# Tuning a minibinder against a Paracoccus CXXCW motif protein

The starting design was an 85-residue minibinder with a strand and a helix laid against its target, a PQQ-dependent catabolism-associated CXXCW motif protein from Paracoccus. All structures and outcomes here were predicted by computer and judged at the binding interface; none were measured.

Target sequence, possibly a single domain: MAVAAEQPVLFDQSGYRLDSYRAPVPETAPGARTLDLPQVRALIGQGWIPVDVMGARAFDIGADGEWILPERHRSIPGAHWLPVVGWGRLKPWQSDYLDASLERITGGDRATGLILFCKVDCWLSWNAAKRIAGRGYANLGWFPGGVEAWEDAGLPLAEIRPEPHRGDWSR

Starting binder: DDDDDDDELEITTFYVYYPGNVLILIAVLKNGKITVPYVRTENGGDDPEISYAELKDLAEKVRRLMRRELRRRRDDDDDDDDDDD

The binder's first strand paired with a target strand, Y15 and Y17 forming backbone hydrogen bonds with target L69 and W67. Along the helix, L58, K61 and L65 gathered around target I68, while R64 and E69 made salt bridges to target D60 and R57. Both ends of the binder were runs of aspartate.

Each mutant was built from, and compared with, the best design so far: the incumbent. All swaps were in the binder.

## K56→R / K61→S

These helix swaps were computed to be strongly unfavorable. K56 had no steady partner, but K61 had lain across target D60, I61, G62 and I68. The mutant could not be placed reliably. Serine may be too short to cover that surface, though the swaps were not separated.

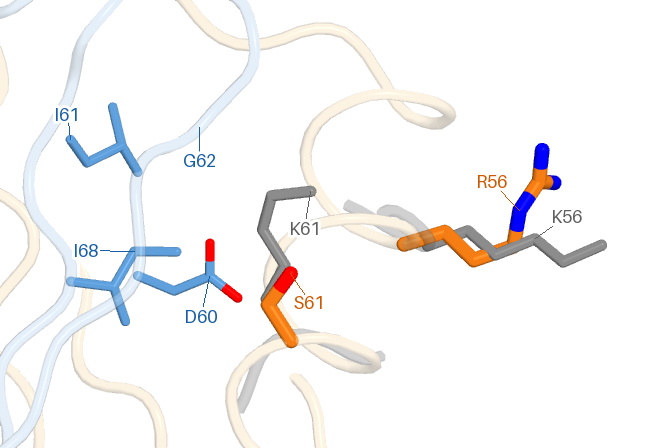
K61→S and K56→R overlaid on the earlier pose near target D60, I61, G62 and I68, with old side chains gray, new ones orange and target residues blue. Dashes in these pictures mark polar contacts in a single prediction; only those that persist from model to model count as bonds in the text.

## E69→P / D85→S

A large predicted loss followed this pair. E69, in the helix, had formed a salt bridge with target R57, while D85, at the tail's tip, had no lasting contact. No dependable complex emerged. Proline removes the charge and disrupts helical hydrogen bonding, making it the likelier culprit.

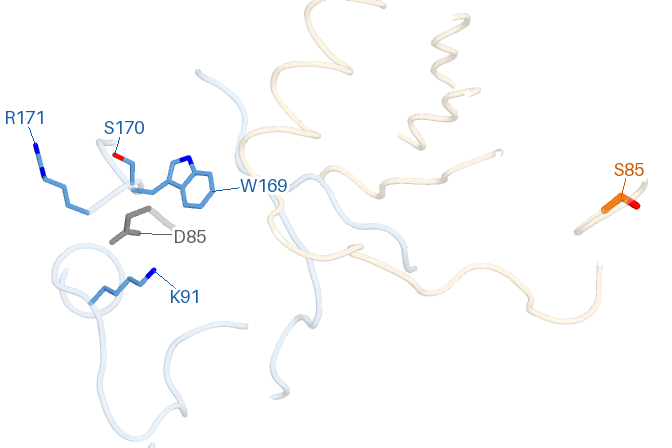
D85→S overlaid on the earlier pose near target K91, W169, S170 and R171.

## V62→L

Enlarging this helix residue was computed to be unfavorable. Valine and leucine both only grazed target I68. Elsewhere, K61 gained a hydrogen bond to the backbone of target I61 and E69 met target P70, but Y17 lost its hydrogen bond to the backbone of target E71. These mixed changes do not clearly explain the result.

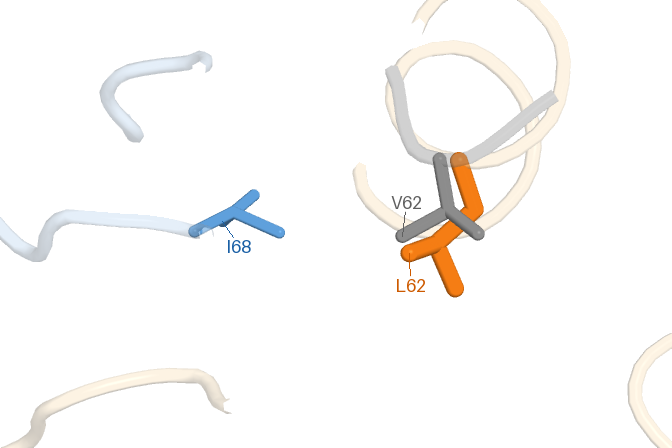
V62→L beside target I68.

## Y18→L / L65→K

The prediction for these swaps was a large loss. Y18, on the first strand, had rested against target E66, its backbone bonded to target R161. L65 had sat among target F59, D60 and I68. The new binding mode was uncertain, but a charged lysine plausibly suits that largely hydrophobic patch poorly.

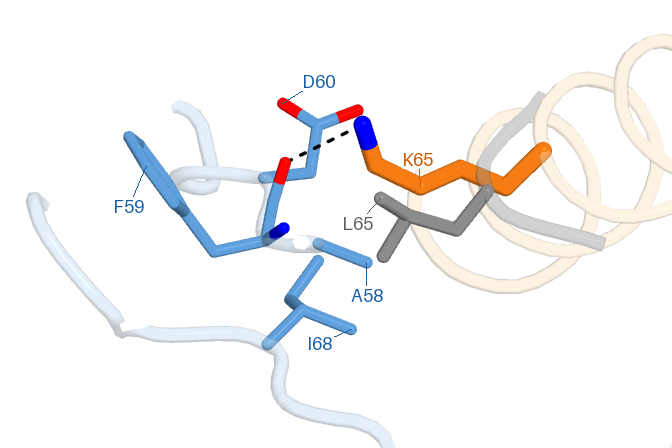
L65→K near target A58, F59, D60 and I68.

## Y17→R / N21→L

Together, these strand swaps came out as strongly unfavorable in the computation, with no trustworthy placement. Y17 had leaned on target L69, R161 and P162, and the backbone of N21 had bonded to target R161. Arginine at 17 would trade a flat ring for a positive charge beside another arginine, a possible source of repulsion.

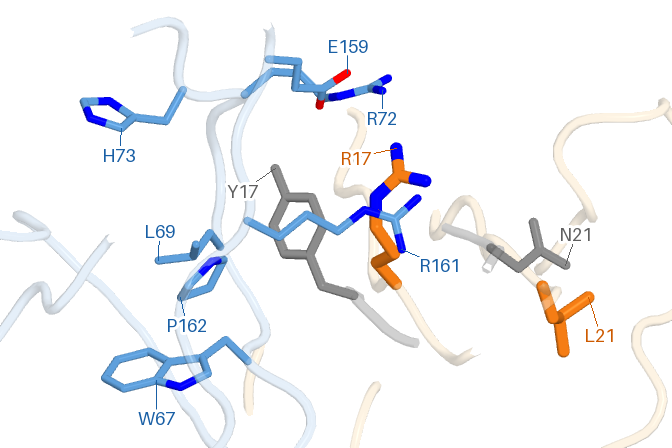
Y17→R and N21→L overlaid on the earlier pose near target W67, L69, R161 and P162.

## D82→T / D83→Q / D84→Q

This trio in the C-terminal tail brought a large predicted gain and became the incumbent. None of the three aspartates had held a steady contact. Afterward, Q84 lay against target W87, Q83 brushed the same ring, and T82 remained free. Neutral side chains probably approach an aromatic surface more easily than strongly hydrated carboxylates, though no single swap can be credited.

Y17 lost its hydrogen bond to target E71 here too, so that bond appeared dispensable.

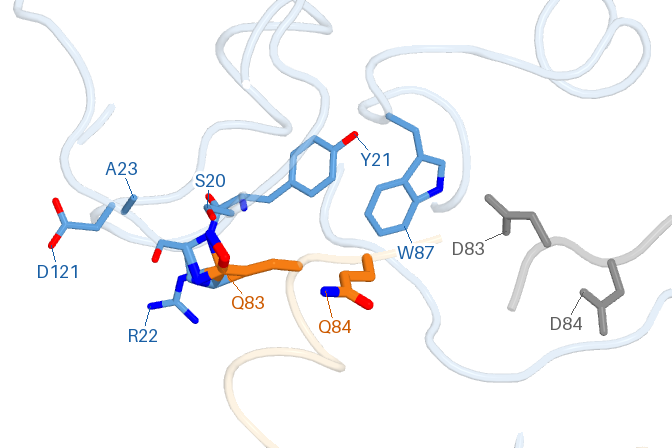
D84→Q and D83→Q near target Y21, R22 and W87, with the old binder overlaid on the new pose.

## Y18→H / N21→Y / L65→Y

Against the new incumbent, this set was a large predicted loss. Y18 had contacted target E66, Y18 and N21 had both made backbone bonds to target R161, and L65 had nestled among target A58, F59, D60 and I68. The mutant's position was unresolved. Tyrosine may have crowded the leucine's site, but any of the three could be responsible.

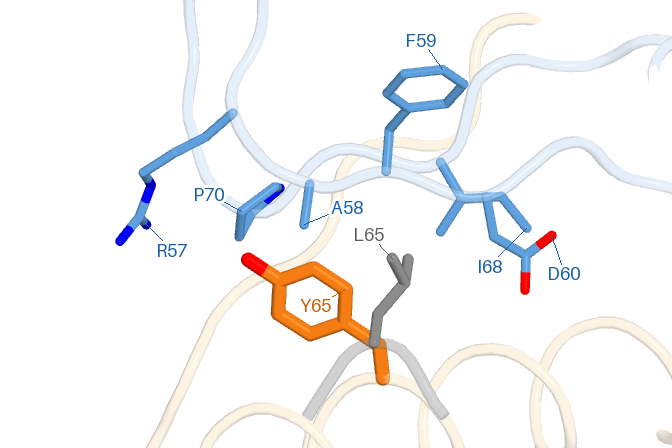
L65→Y near target A58, F59, D60 and I68.

## Y18→R

This single strand swap was computed to be favorable and was carried forward. Where tyrosine had simply touched target E66, arginine formed a salt bridge with it, keeping the backbone bond to target R161. D85 also gained a backbone hydrogen bond to target K91.

A long, positive side chain seems to suit this spot. The leucine and histidine tried earlier offer no comparable charge, although both had come with other swaps.

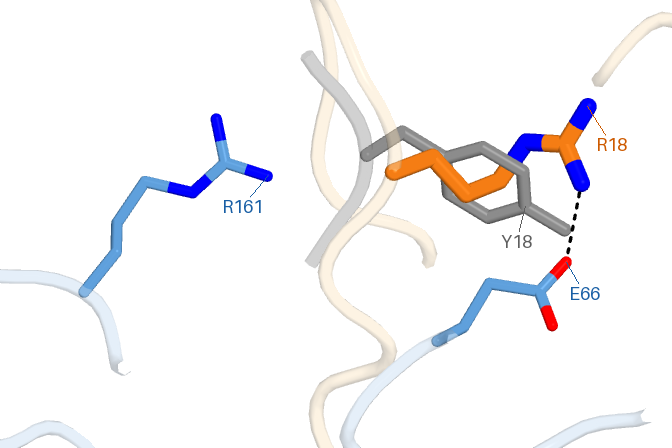
Y18→R with target E66 and R161.

## Y15→L / Y17→S

Replacing both tyrosines produced a large predicted loss and no credible docked arrangement. Y15 had covered target P70, E71 and R72, and Y17 had covered target W67, L69, R161 and P162. Smaller residues can still make backbone hydrogen bonds, so the result suggests that strand pairing also needs support from broad side chains.

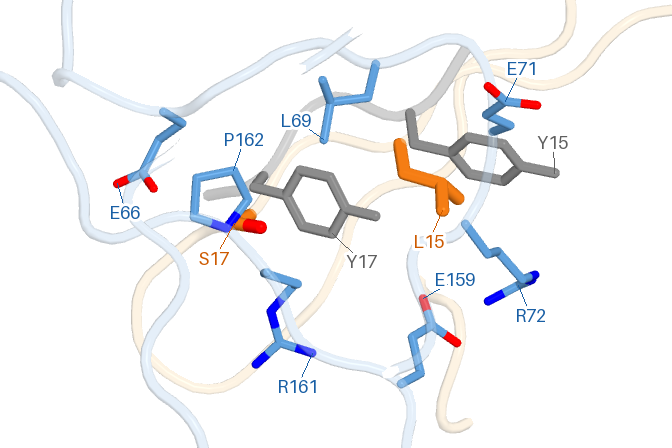
Y17→S and Y15→L near target L69, E71, R72, R161 and P162.

## Y17→R / E42→I / Q84→I

The computed effect of this combination was strongly unfavorable, and the binder found no reliable seat. Besides removing the Y17 ring, it took away the loop residue E42, which had a salt bridge to target R72. It also replaced Q84, which by then lay against target F59 and hydrogen-bonded to its backbone. Isoleucine's side chain can make neither polar interaction, so there were several plausible causes.

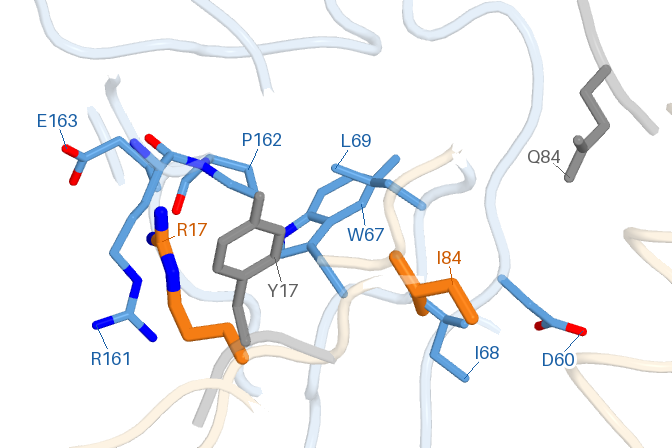
Y17→R and Q84→I overlaid on the earlier pose near target D60, W67, L69, R161 and P162.

## G44→L

This loop swap alone was a large predicted loss. G44 had no regular target contact and the mutant's placement was doubtful, so contacts offer no explanation. Glycine can adopt backbone angles that leucine cannot, and the loop carrying E42 may depend on that.

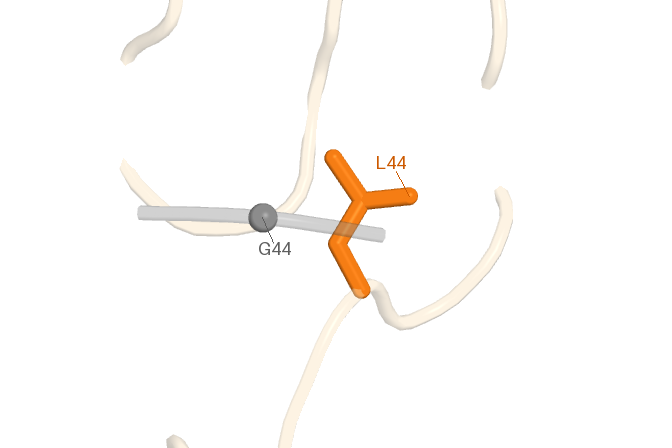
G44→L overlaid on the earlier pose, with no target residue close enough to draw.

## L58→Y

Putting tyrosine at this helix position was computed to be strongly unfavorable. Leucine had sat against target I68, a natural hydrophobic pairing, whereas the mutant gave no convincing complex. The larger ring and its hydroxyl probably did not fit between helix and target.

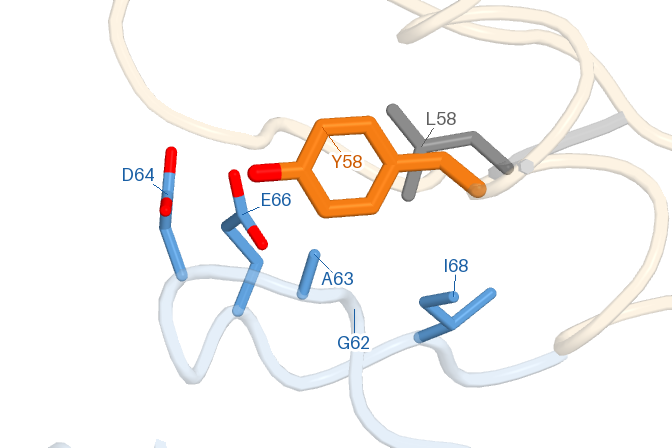
L58→Y overlaid on the earlier pose near target G62, A63, D64, E66 and I68.

## V28→I

One extra carbon on the second strand led to a large predicted loss. Neither residue held a contact with the target, yet the binder shifted. K61 let go of target I61, and both the R64 salt bridge and the L65 contact with target D60 disappeared. Added bulk within the binder may have displaced its helix.

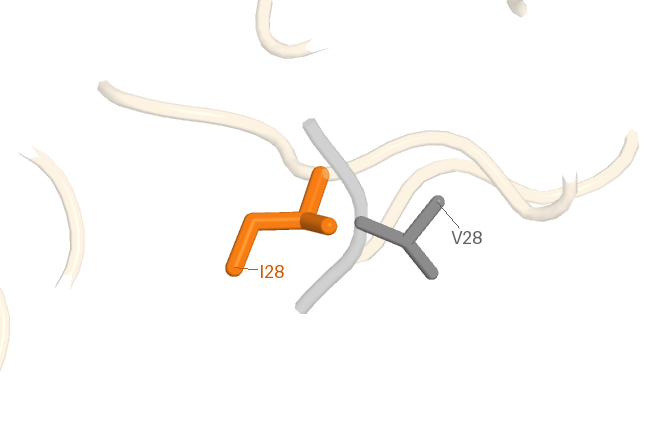
V28→I, with no target residue close enough to draw.

## A59→K / D81→F

These swaps yielded a predicted gain, and the mutant took over as incumbent. Helix position 59 stayed off the target before and after. In the tail, D81 had touched target R22 and W87, whereas F81 settled among target Y21, R22, M54, K119 and C122. D80 gained a salt bridge to target K119, while Q83 lost a hydrogen bond to target Q94.

A phenyl ring suits those aromatic, sulfur-containing and long-chain neighbors, so F81 was the likelier contributor, though it was never tried alone.

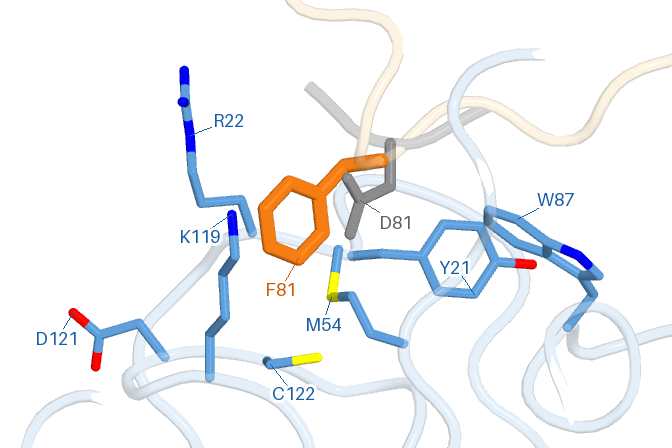
D81→F among target Y21, R22, M54, W87, K119 and C122.

## E54→Q / D85→Q

Neutralizing these two acids was computed to be strongly unfavorable. E54, in the helix, had been close to the like-charged target D64, and D85 had only skimmed target K91. The mutant could not be positioned with any certainty. The old contacts do not explain this, since removing a repulsion would ordinarily help.

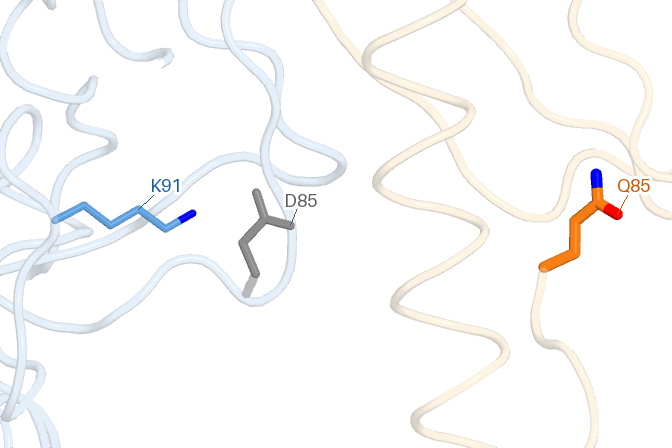
D85→Q overlaid on the earlier pose beside target K91.

## What this target wants

The best design combined Y18→R, A59→K, D81→F, D82→T, D83→Q and D84→Q. It was a large predicted gain over the start, with a confidently modelled interface.

Final binder: DDDDDDDELEITTFYVYRPGNVLILIAVLKNGKITVPYVRTENGGDDPEISYAELKDLKEKVRRLMRRELRRRRDDDDDDFTQQD

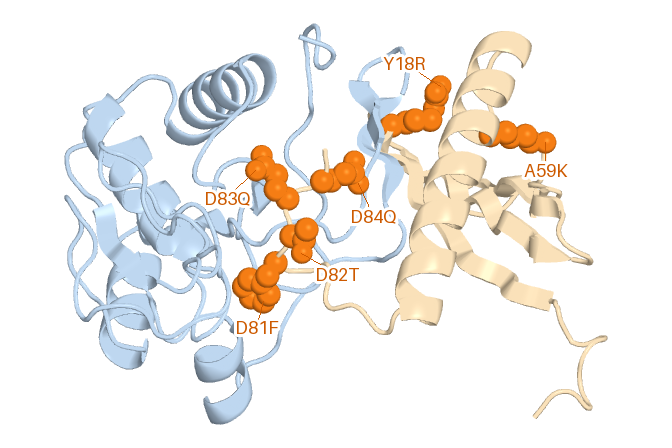
The final complex, with the target pale blue, the binder pale orange and the changed side chains as orange spheres.

The predictions favor a binder strand paired with target W67 and L69, with broad tyrosines at 15 and 17 and an arginine at 18 reaching target E66. On the helix, they favor leucines at 58 and 65 and a long lysine at 61 around target I68. The best design also kept salt bridges from E42, R64 and E69 to target R72, D60 and R57.

In the tail, the predictions favor neutral polar residues at 82 to 84, near target W87 and F59, and probably an aromatic ring at 81 beside target Y21 and M54, with D80 facing target K119.

They argue against extra bulk at binder positions 28, 58 and 62 and against leucine in place of G44. With less certainty, because those swaps came in groups, they also discourage removing the strand's rings at 15 and 17, shortening K61, putting a charge or a ring at 65, placing proline in the helix, or neutralizing E54 and D85 together.